The target is a RidA family protein from Streptomyces sp. NBC_00322, and the sequence shown may be one domain of it. RidA proteins are best known for clearing reactive enamine and imine intermediates from metabolism. The binder is an antibody Fv, a heavy-chain and a light-chain variable domain, each numbered sequentially along the chain shown. Every structure here, and every statement about binding, rests on computed interface scores and not on experimental data.

Target sequence: MAISRTTSGPGLPTGFPFSLAAQANGICYISGMPALDADGKFIEGTFREEADRAWGAIFSIAEAAGYALDDMVFVQIVLADIGHYAEVNQWWRAQFPDVDRAPARFTFQAGALPFGAKIEIQAVVAHAQ

Starting antibody: VH: EVQLQQSGPVLVKPGASVKISCKASGYNFRAYPMHWVRQSNGKSLEWIGRIEPSRGETSYKHNFKDKASLTVDKSSSTAYMELHSLTSEDSAVYYCARHYLGYWGQGTTLTVSS VL: QAVVTQESALTTSPGETVTLTCRSSTGAVTRKNSANWVQEKPDHLFTGLIAGTDFRFPGVPARFSGSLIGDKAALTITGAQTEDEAIYFCALDYDRPFVFGGGTKLTVL

Predicted complex (target, then binder):
């Protein structure tokens, strides 16, 4: 049973001491991403700007590992301030307007996030068997 | 800010093929499927199919499986629909629309005339 | 082979509440049908209003809402305005193909 790891690729953030994704048996765990650009640099912004950029990084890694947005099965949303819970739900519905096709989700407030980020997103993707 | 810009109107003879383009901007093209829809006689809408851009996976309505071929060019954020073996019944306005149908192109008028 | 049925035309007045419905030939409309509502204005201007039964797209006025009423999907316009005069299509998802209704022409007088 082989484990495949994504550590680099065109447009993917670099310079981290961990794999961007690791997968086995059709299930792929994507590393948590704050608002990183393609060079792995944190780009501070509004809550919405950071959510969009973090999501973009997650999708880029998923795509490099061979997965699409429809393959999202579990998403963790980590907030610096739980006061953004309503805003993240509005943002989330824009990504997944159809609740019956949305991934499972876990949302909580952290004590702090890397770089002083407002949001960090982690995802698990899977192929249907 | 999401924009879908389609290629211009087309006039062709029966039996021809045509390729309609849909250039996307203002969002991550590779993340969202693109739908194609036609409007006949200015009234009814008919779903043709969709394409998932990152892997090129397609799904078609049964009556379009041999009529339409959907492709993408990820580097230019452009979706394409090729229509084959055209007849006058294929004359319509054709639209691209981003998945969940929130954002639509301006339409491409196809006229098939002898 | 599913058929999606809408009222062919409805008339309302500014300030009134109007509800457009969307029925499936295969049975009750549920959230699994992921009802979409799309507005067509003159010059082939199509705009998505609602997806996933009740999600309102950004920039769509709050007077538009989507729901399930009985066995049908519904688009409700609370406090209709003259610029809401348009053709409204619903689309239902039957596990891959969307099927559109025939459209409802809404007149606001």
């Amino acid at each position: 049973m082989a484990i495949s790891r994504t550590t680099s690729g065109p447009g993917l953030p670099t310079g981290f001491p961990f794999s961007l994704a690791a997968q086995a048996n059709g299930i792929c765990y994507i590393s948590g991403m704050p608002a990183l650009d393609a060079d792995g640099k944190f780009i501070e912004g509004t809550f919405r700007e950071e959510a969009d950029r973090a999501w973009g990084a997650i999708f880029s890694i998923a795509e490099a590992a061979g997965y699409a947005l429809d393959d999202m099965v579990f998403v963790q949303i980590v907030l610096a301030d739980i006061g953004h819970y309503a805003e993240v739900n509005q943002w989330w519905r824009a990504q997944f307007p159809d609740v019956d096709r949305a991934p499972a989700r876990f949302t909580f407030q952290a004590g702090a996030l890397p770089f002083g980020a407002k949001i960090e997103i982690q995802a698990v993707v899977a192929h249907a068997q | 800010e999401v924009q879908l810009q389609q290629s211009g109107p087309v006039l062709v003879k029966p039996g021809a093929s045509v390729k309609i383009s849909c250039k996307a901007s203002g969002y991550n093209f590779r993340a969202y499927p693109m739908h194609w829809v036609r409007q006949s006689n200015g009234k009814s809408l008919e779903w043709i199919g969709r394409i998932e851009p990152s892997r090129g996976e397609t799904s078609y309505k049964h009556n379009f499986k041999d009529k339409a071929s959907l492709t993408v060019d990820k580097s230019s954020s452009t979706a394409y629909m090729e229509l084959h073996s055209l007849t006058s019944e294929d004359s319509a306005v054709y639209y691209c629309a981003r998945h969940y149908l929130g954002y639509w192109g301006q339409g491409t008028t196809l006229t098939v005339s002898s | 082979q599913a058929v999606v049925t809408q009222e062919s035309a409805l008339t309302t007045s500014p300030g009134e509440t109007v509800t457009l419905t969307c029925r499936s030939s295969t049975g009750a409309v549920t959230r699994k049908n992921s009802a979409n509502w799309v507005q067509e204005k003159p010059d082939h201007l199509f705009t998505g209003l609602i997806a996933g039964t009740d999600f309102r797209f950004p920039g769509v006025p709050a007077r538009f809402s989507g729901s399930l009423i009985g066995d049908k999907a519904a688009l409700t316009i609370t406090g209709a305005q003259t610029e809401d005069e348009a053709i409204y299509f619903c689309a239902l998802d039957y596990d891959r193909p969307f099927v559109f209704g025939g459209g409802t022409k809404l007149t606001v007088l």

What does the site offer? One part is a helical patch with Trp55, Gly56, Phe59 and the acidic Glu63. Beside it lie Tyr67, Ala68, Leu69, Asp70 and Asp71. Further along come Arg93, Ala94 and Gln95, then a loop from Phe96 to Arg101 that carries Pro97, Asp98 and Asp100. So the surface mixes exposed nonpolar and aromatic groups with charges of both signs. The starting antibody is the first current lead.

## Heavy-chain positions 32 and 100

What happens if heavy-chain tyrosine 32 goes to glycine and heavy-chain tyrosine 100 to asparagine? The variant is much less likely to bind than the current lead, by the model, so the lead stays. In the lead, Tyr32 in CDR-H1 hydrogen-bonds to target Gln95, and Tyr100 in CDR-H3 packs against target Pro97 and Asp98. With both edits the model finds no placement it trusts, so there are no new contacts to read. Asparagine has no aromatic ring to lay against Pro97, which may be part of the reason.

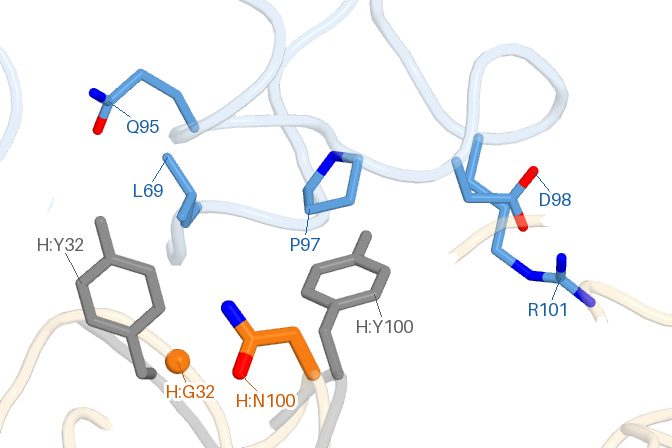
Heavy-chain tyrosine 32 to glycine and tyrosine 100 to asparagine, laid onto the earlier design's pose, with the old side chains gray, the new ones orange and target residues Leu69, Gln95, Pro97, Asp98 and Arg101 blue. The close-ups each come from a single predicted structure, whose polar contacts are dashed; some don't hold up in repeat predictions, and the text doesn't count them.

## Light-chain positions 32 and 34

Can CDR-L1 take light-chain lysine 32 to arginine together with light-chain serine 34 to glutamate? This variant is expected to be a far weaker binder, and the current lead is unchanged. Lys32 reaches target Asp100 and Arg101 through its backbone, while Ser34 hydrogen-bonds to target Asp98. The edited complex has no reliable pose. A likely contributor is charge: glutamate puts a negative group where Ser34 met the negative Asp98.

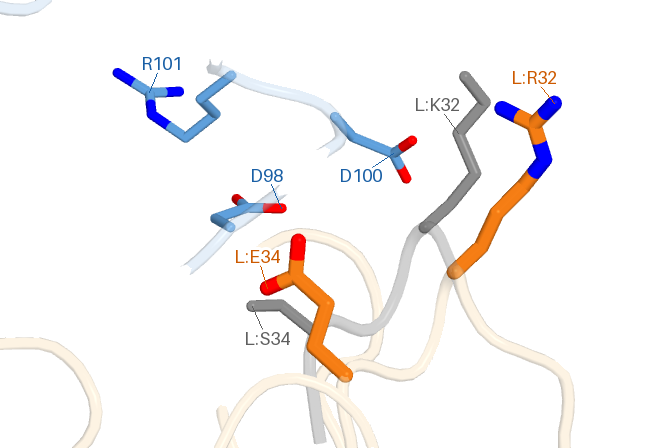
Light-chain serine 34 to glutamate and lysine 32 to arginine, near target Asp98, Asp100 and Arg101.

## Heavy-chain position 54 with light-chain position 34

Heavy-chain serine 54 sits in CDR-H2 against target Glu63. What if it goes to arginine, while light-chain serine 34 goes to glycine? By the model, binding becomes much less likely, and the lead holds its place. An arginine near Glu63 sounds attractive on charge alone, yet the model settles on no dependable arrangement. Glycine has no side chain with which to keep the hydrogen bond to target Asp98, and that may matter here. The two edits can't be separated.

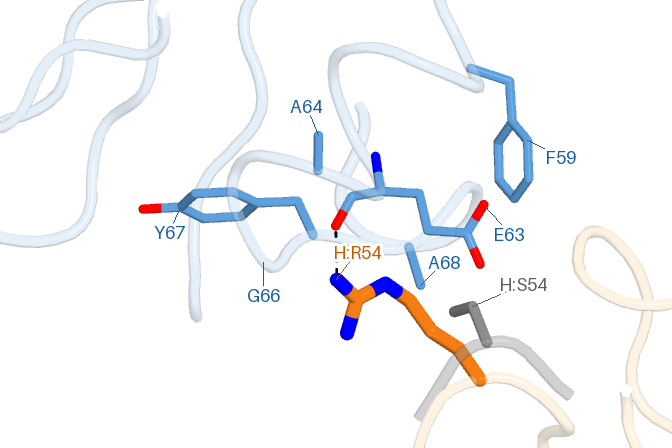
Heavy-chain serine 54 to arginine, near target Phe59, Glu63, Ala64, Gly66, Tyr67 and Ala68.

## Light-chain positions 31 and 34

Would gentler edits suit CDR-L1: light-chain arginine 31 to lysine, and light-chain serine 34 to asparagine? The variant is expected to bind far more weakly than the current lead, which remains in place. Arg31 only grazes target Asp98, Val99 and Asp100, and lysine keeps its positive charge. Asparagine is still polar, though larger than serine. The pose is lost all the same, and the contacts don't explain why.

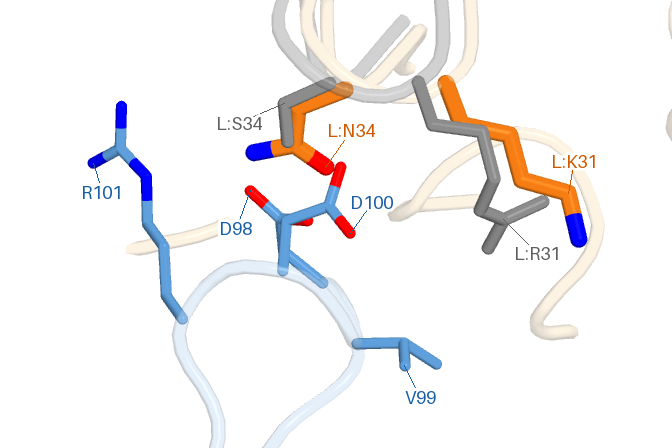
Light-chain arginine 31 to lysine and serine 34 to asparagine, near target Asp98, Val99, Asp100 and Arg101.

## Heavy-chain positions 30 and 100

How does the interface respond when heavy-chain arginine 30 goes to asparagine and heavy-chain tyrosine 100 to valine? Much less likely to bind, the model says, and nothing is carried forward. Arg30 in CDR-H1 packs on target Phe59 and forms a salt bridge with Glu63; Tyr100 again covers Pro97 and Asp98. Neither replacement can be assessed in a trustworthy pose. Valine is nonpolar but small and without a ring, so it probably covers Pro97 less well than tyrosine does.

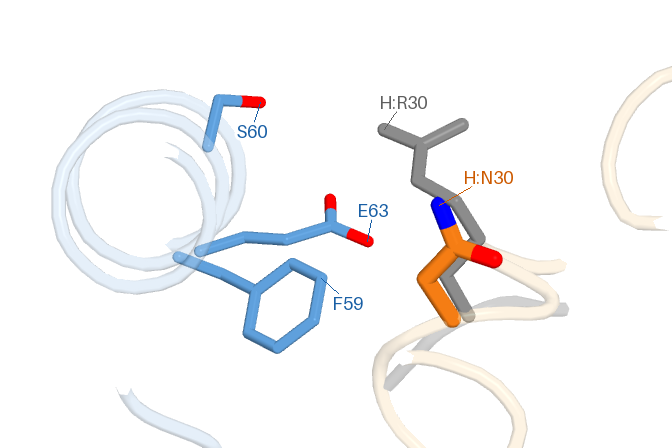
Heavy-chain arginine 30 to asparagine, laid onto the earlier design's pose, near target Phe59, Ser60 and Glu63.

## Heavy-chain positions 30 and 31

Suppose the charge stays but the neighbor grows: heavy-chain arginine 30 to lysine, heavy-chain alanine 31 to tryptophan. This variant is less likely to bind, by the model, and the current lead stands. Here the pose survives. Lys30 keeps the salt bridge with target Glu63 but gives up Phe59, and Trp31 extends the packing from Phe59 to Trp55 and Gly56. Elsewhere, heavy-chain Tyr100 loses its contact with Asp98. Perhaps the bulk of tryptophan shifts the fit, so that local gains cost contact elsewhere.

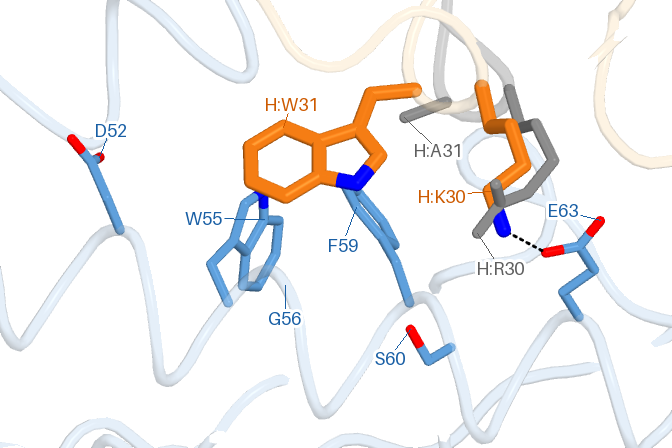
Heavy-chain alanine 31 to tryptophan and arginine 30 to lysine, near target Asp52, Trp55, Gly56, Phe59, Ser60 and Glu63.

## Heavy-chain position 100 with light-chain positions 34 and 52

What do three edits around the Pro97 loop do: heavy-chain tyrosine 100 to lysine, light-chain serine 34 to leucine, and light-chain glycine 52 to tyrosine? They give a variant expected to be a far weaker binder, and the lead is kept. Before the edits, Tyr100 packs on target Pro97 and Asp98, Ser34 hydrogen-bonds to Asp98, and Gly52 in CDR-L2 lightly touches Arg93, Pro97 and Asp98. Afterward no pose can be relied on. Leucine's side chain cannot hydrogen-bond to Asp98, one plausible loss among three edits.

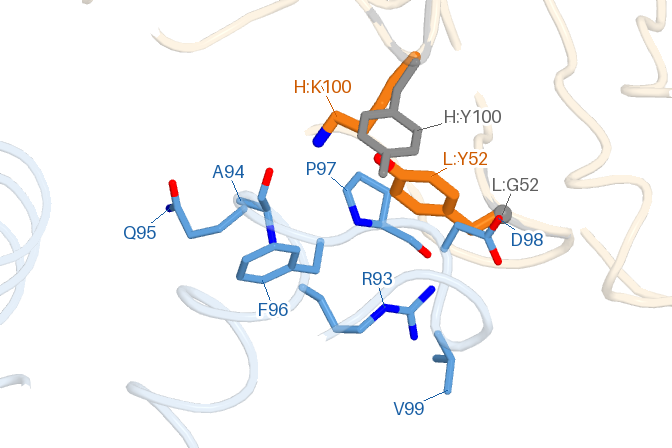
Light-chain glycine 52 to tyrosine and heavy-chain tyrosine 100 to lysine, laid onto the earlier design's pose, near target Arg93, Ala94, Gln95, Phe96, Pro97, Asp98 and Val99.

## Heavy-chain positions 30 and 31 with light-chain position 31

What if heavy-chain arginine 30 goes to serine, heavy-chain alanine 31 to methionine, and light-chain arginine 31 to lysine? The model makes this variant more likely to bind, and it becomes the current lead with all three edits. Ser30 still packs on target Phe59 and trades the salt bridge with Glu63 for a hydrogen bond. Met31 reaches beyond Phe59 to Trp55 and Leu69. Light-chain Lys31 makes only slight contact, and heavy-chain Arg50 loses its salt bridge with Asp70. The added nonpolar contact from methionine may outweigh that loss, though the edits arrive together.

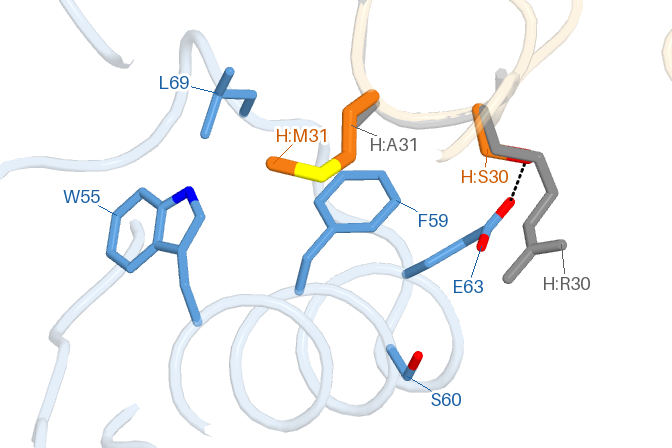
Heavy-chain arginine 30 to serine and alanine 31 to methionine, near target Trp55, Phe59, Ser60, Glu63 and Leu69.

## Heavy-chain position 32 with light-chain position 52

Does the new lead tolerate added charge, with heavy-chain tyrosine 32 to glutamate and light-chain glycine 52 to lysine? It is expected to become a far weaker binder, so neither edit is kept. In this lead Tyr32 lies only lightly against target Leu69, Ala94 and Gln95, and Gly52 brushes Arg93, Pro97 and Asp98. No credible pose follows the edits. A charged glutamate beside nonpolar Leu69 and Ala94 is a reasonable suspect.

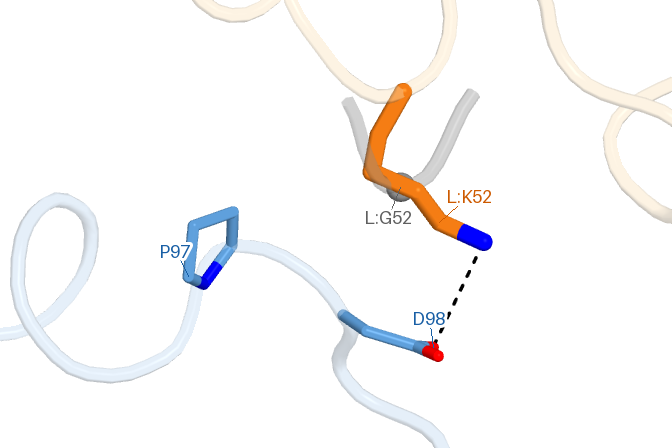
Light-chain glycine 52 to lysine, near target Pro97 and Asp98.

## Heavy-chain position 55 with light-chain position 97

One positive side chain for another: what does heavy-chain arginine 55 to lysine do, paired with light-chain proline 97 to arginine? By the model, the variant is more likely to bind, and both edits enter the current lead. Lys55 in CDR-H2 keeps the salt bridge with target Asp71 and also packs on Tyr67 and Ala68. Light-chain position 97 has no steady contact before or after. Heavy-chain Tyr32 now packs on Leu69 and hydrogen-bonds to Gln95, and His99 bonds to the backbone of Gln95. Against this, light-chain Ser34 loses Asp98 and light-chain Phe55 loses Pro97. Keeping the charge while gaining packing at position 55 may help.

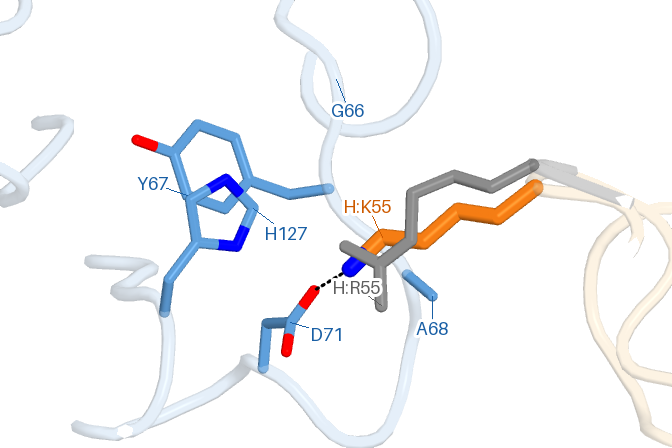
Heavy-chain arginine 55 to lysine, near target Gly66, Tyr67, Ala68, Asp71 and His127.

## Heavy-chain positions 30 and 31 again

Could other side chains serve better at the helix: heavy-chain serine 30 to tyrosine, and heavy-chain methionine 31 to leucine? This variant is much less likely to bind, by the model, and the lead keeps serine and methionine. Ser30 packs on target Phe59 and hydrogen-bonds to Glu63, while Met31 packs on Trp55 and Phe59. After the edits the pose can't be trusted. Tyrosine is far bulkier than serine and may crowd this spot; leucine, nonpolar like methionine, is harder to blame.

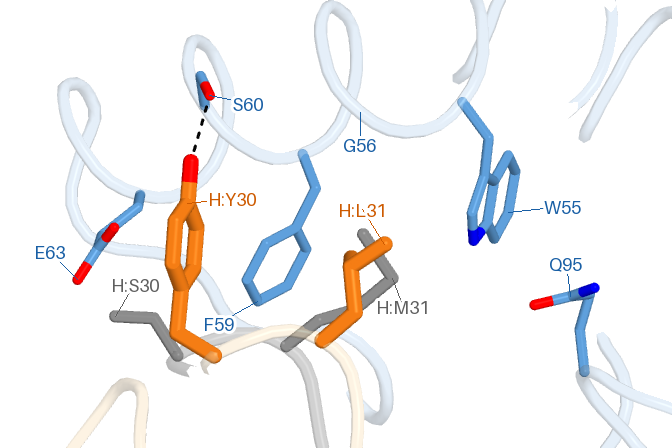
Heavy-chain methionine 31 to leucine and serine 30 to tyrosine, near target Trp55, Gly56, Phe59, Ser60, Glu63 and Gln95.

## Light-chain positions 51, 54 and 55

What does the light chain's second loop contribute? Try light-chain alanine 51 to leucine, aspartate 54 to alanine and phenylalanine 55 to threonine. Expect a far weaker binder, on the model's account; the lead is unchanged. Framework Ala51 packs on target Pro97, Asp54 forms a salt bridge with Arg93, and Phe55 covers Arg93 and Ala94. With all three altered, the complex has no dependable pose. Alanine 54 has no charge to pair with Arg93, which probably hurts, but the edits are not isolated.

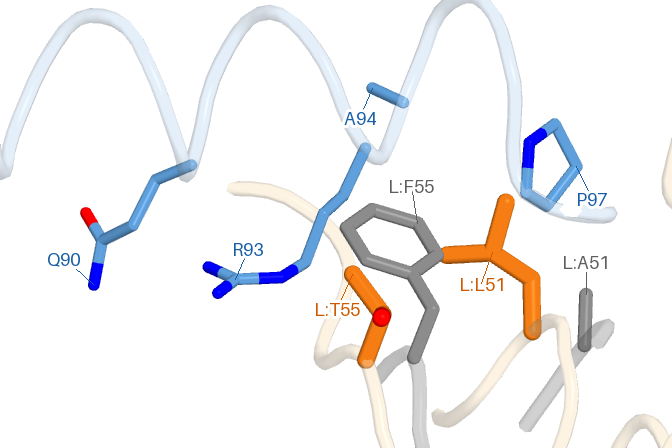
Light-chain phenylalanine 55 to threonine and alanine 51 to leucine, near target Gln90, Arg93, Ala94 and Pro97.

## Heavy-chain position 32 with light-chain position 31

And heavy-chain tyrosine 32 to histidine, with light-chain lysine 31 to glutamate? The variant is about as likely to bind as the current lead, by the model, so the lead is retained. His32 drops the packing on target Leu69 and the hydrogen bond to Gln95, and light-chain Glu31 sits near the like-charged Asp98. Heavy-chain His99 and Lys55 and light-chain Ala51 also lose contacts. In return, heavy-chain Asn28 packs on Phe59, Met31 on Leu69, and light-chain Phe55 on Pro97. These gains may roughly offset the losses.

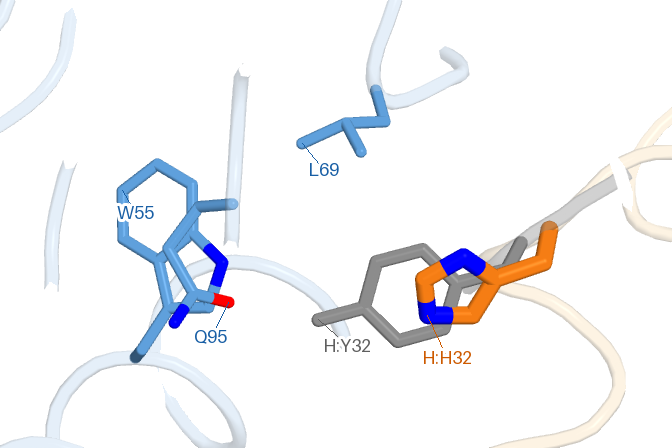
Heavy-chain tyrosine 32 to histidine, near target Trp55, Leu69 and Gln95.

## Heavy-chain positions 28 and 99

What follows from heavy-chain asparagine 28 to isoleucine and heavy-chain histidine 99 to arginine? A variant expected to be a stronger binder, which takes over as the current lead. Asn28 in CDR-H1 hardly meets target Phe59 and Ser60; Ile28 packs on Phe59. Arg99 in CDR-H3 keeps the hydrogen bond to the backbone of Gln95 and adds a salt bridge with Asp70. Met31 regains Leu69 and light-chain Phe55 regains Pro97, while heavy-chain Tyr32 loses Leu69, Lys55 loses Ala68, and light-chain Asp95 loses its salt bridge with Arg101. The likely logic is matching: nonpolar to aromatic, positive to negative.

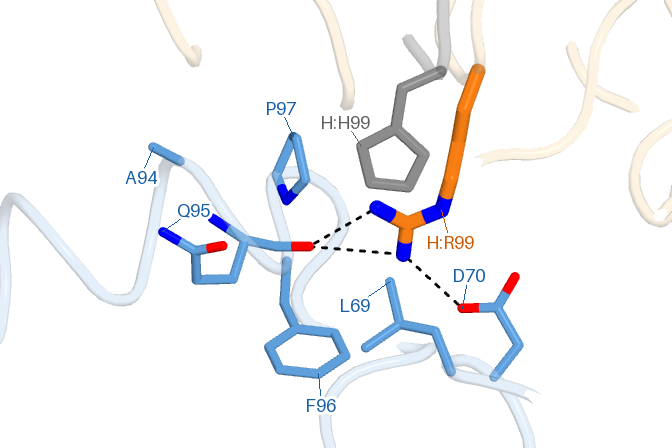
Heavy-chain histidine 99 to arginine, near target Leu69, Asp70, Ala94, Gln95, Phe96 and Pro97.

## Heavy-chain positions 28 and 55 with light-chain position 93

Is a larger ring better at the helix? Take heavy-chain isoleucine 28 to phenylalanine, with heavy-chain lysine 55 to arginine and light-chain aspartate 93 to lysine. The variant is less likely to bind, by the model, and the lead stands. Phe28 touches more, adding target Gly56 and Ser60 to Phe59. Arg55 keeps Asp71 and gains a hydrogen bond to His127, but loses Tyr67. In CDR-L3, Lys93 pairs with Asp98 but now faces Arg101, where Asp93 had a salt bridge. That reversal may explain part of the drop.

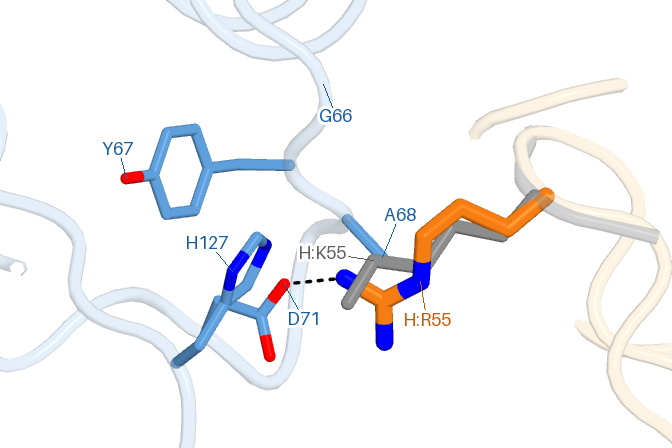
Heavy-chain lysine 55 to arginine, near target Gly66, Tyr67, Ala68, Asp71 and His127.

## Heavy-chain positions 30 and 33

What if heavy-chain serine 30 goes to aspartate and heavy-chain proline 33 to lysine? This too is expected to be a weaker binder than the current lead, and neither edit is adopted. Lys33 gains a salt bridge with target Asp70, heavy-chain Tyr32 packs on Leu69, and light-chain Arg96 pairs with Asp70. Yet Asp30, though still against Phe59, loses the hydrogen bond to Glu63 and places like charge beside it. That repulsion may outweigh the new pairings.

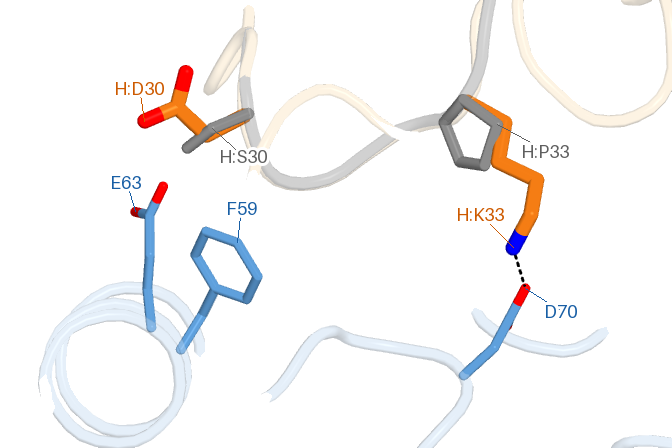
Heavy-chain serine 30 to aspartate and proline 33 to lysine, near target Phe59, Glu63 and Asp70.

## Where the design ends up

The overall best is the lead that took in heavy-chain isoleucine 28 and arginine 99. It also carries heavy-chain serine 30, methionine 31 and lysine 55, and light-chain lysine 31 and arginine 97. By the model, it is much more likely to bind than the starting antibody.

Final antibody: VH: EVQLQQSGPVLVKPGASVKISCKASGYIFSMYPMHWVRQSNGKSLEWIGRIEPSKGETSYKHNFKDKASLTVDKSSSTAYMELHSLTSEDSAVYYCARRYLGYWGQGTTLTVSS VL: QAVVTQESALTTSPGETVTLTCRSSTGAVTKKNSANWVQEKPDHLFTGLIAGTDFRFPGVPARFSGSLIGDKAALTITGAQTEDEAIYFCALDYDRRFVFGGGTKLTVL

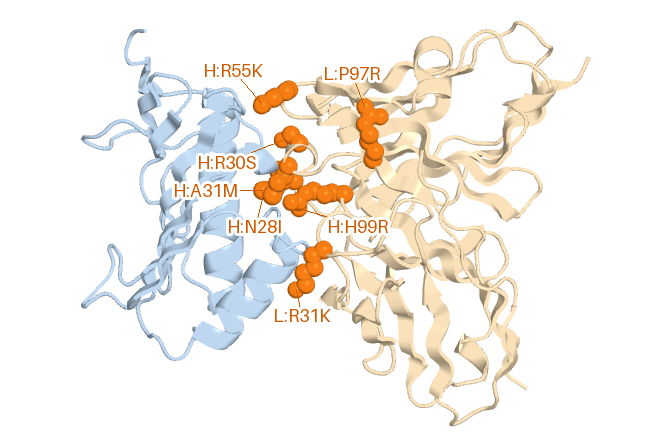
The whole final complex, with the target pale blue, the binder pale orange, and the side chains that differ from the start shown as orange spheres.

## What this target wants from a binder

What do the predictions favor? At the Trp55, Phe59 and Leu69 patch, they favor nonpolar side chains of moderate size: isoleucine at heavy-chain 28 and methionine at 31. More contact is not enough, since variants with phenylalanine at 28 or tryptophan at 31 score worse, though always alongside other edits. Between these positions, serine 30 suits Phe59 and Glu63; every other residue tried there sits in a weaker predicted variant.

Around the acidic residues, positive charge helps when it fits: lysine 55 for Asp71, arginine 99 for Asp70. Lysine 33 shows that a new salt bridge doesn't guarantee a gain.

At the Pro97 loop, the predictions favor keeping heavy-chain tyrosine 100 and light-chain serine 34, since every variant that changes either does much worse. Light-chain Asp54, Phe55 and Asp93 meet Arg93 and Arg101 with suitable charge or packing, and are best left alone. Heavy-chain position 32 is less clear: histidine is tolerated, while glycine and glutamate appear only in failing combinations.

Avoid like charge beside Glu63, Asp98 or Arg101, and avoid bulk that gains contact in one place at the expense of another. Because the edits came in groups, these remain leanings, not proofs.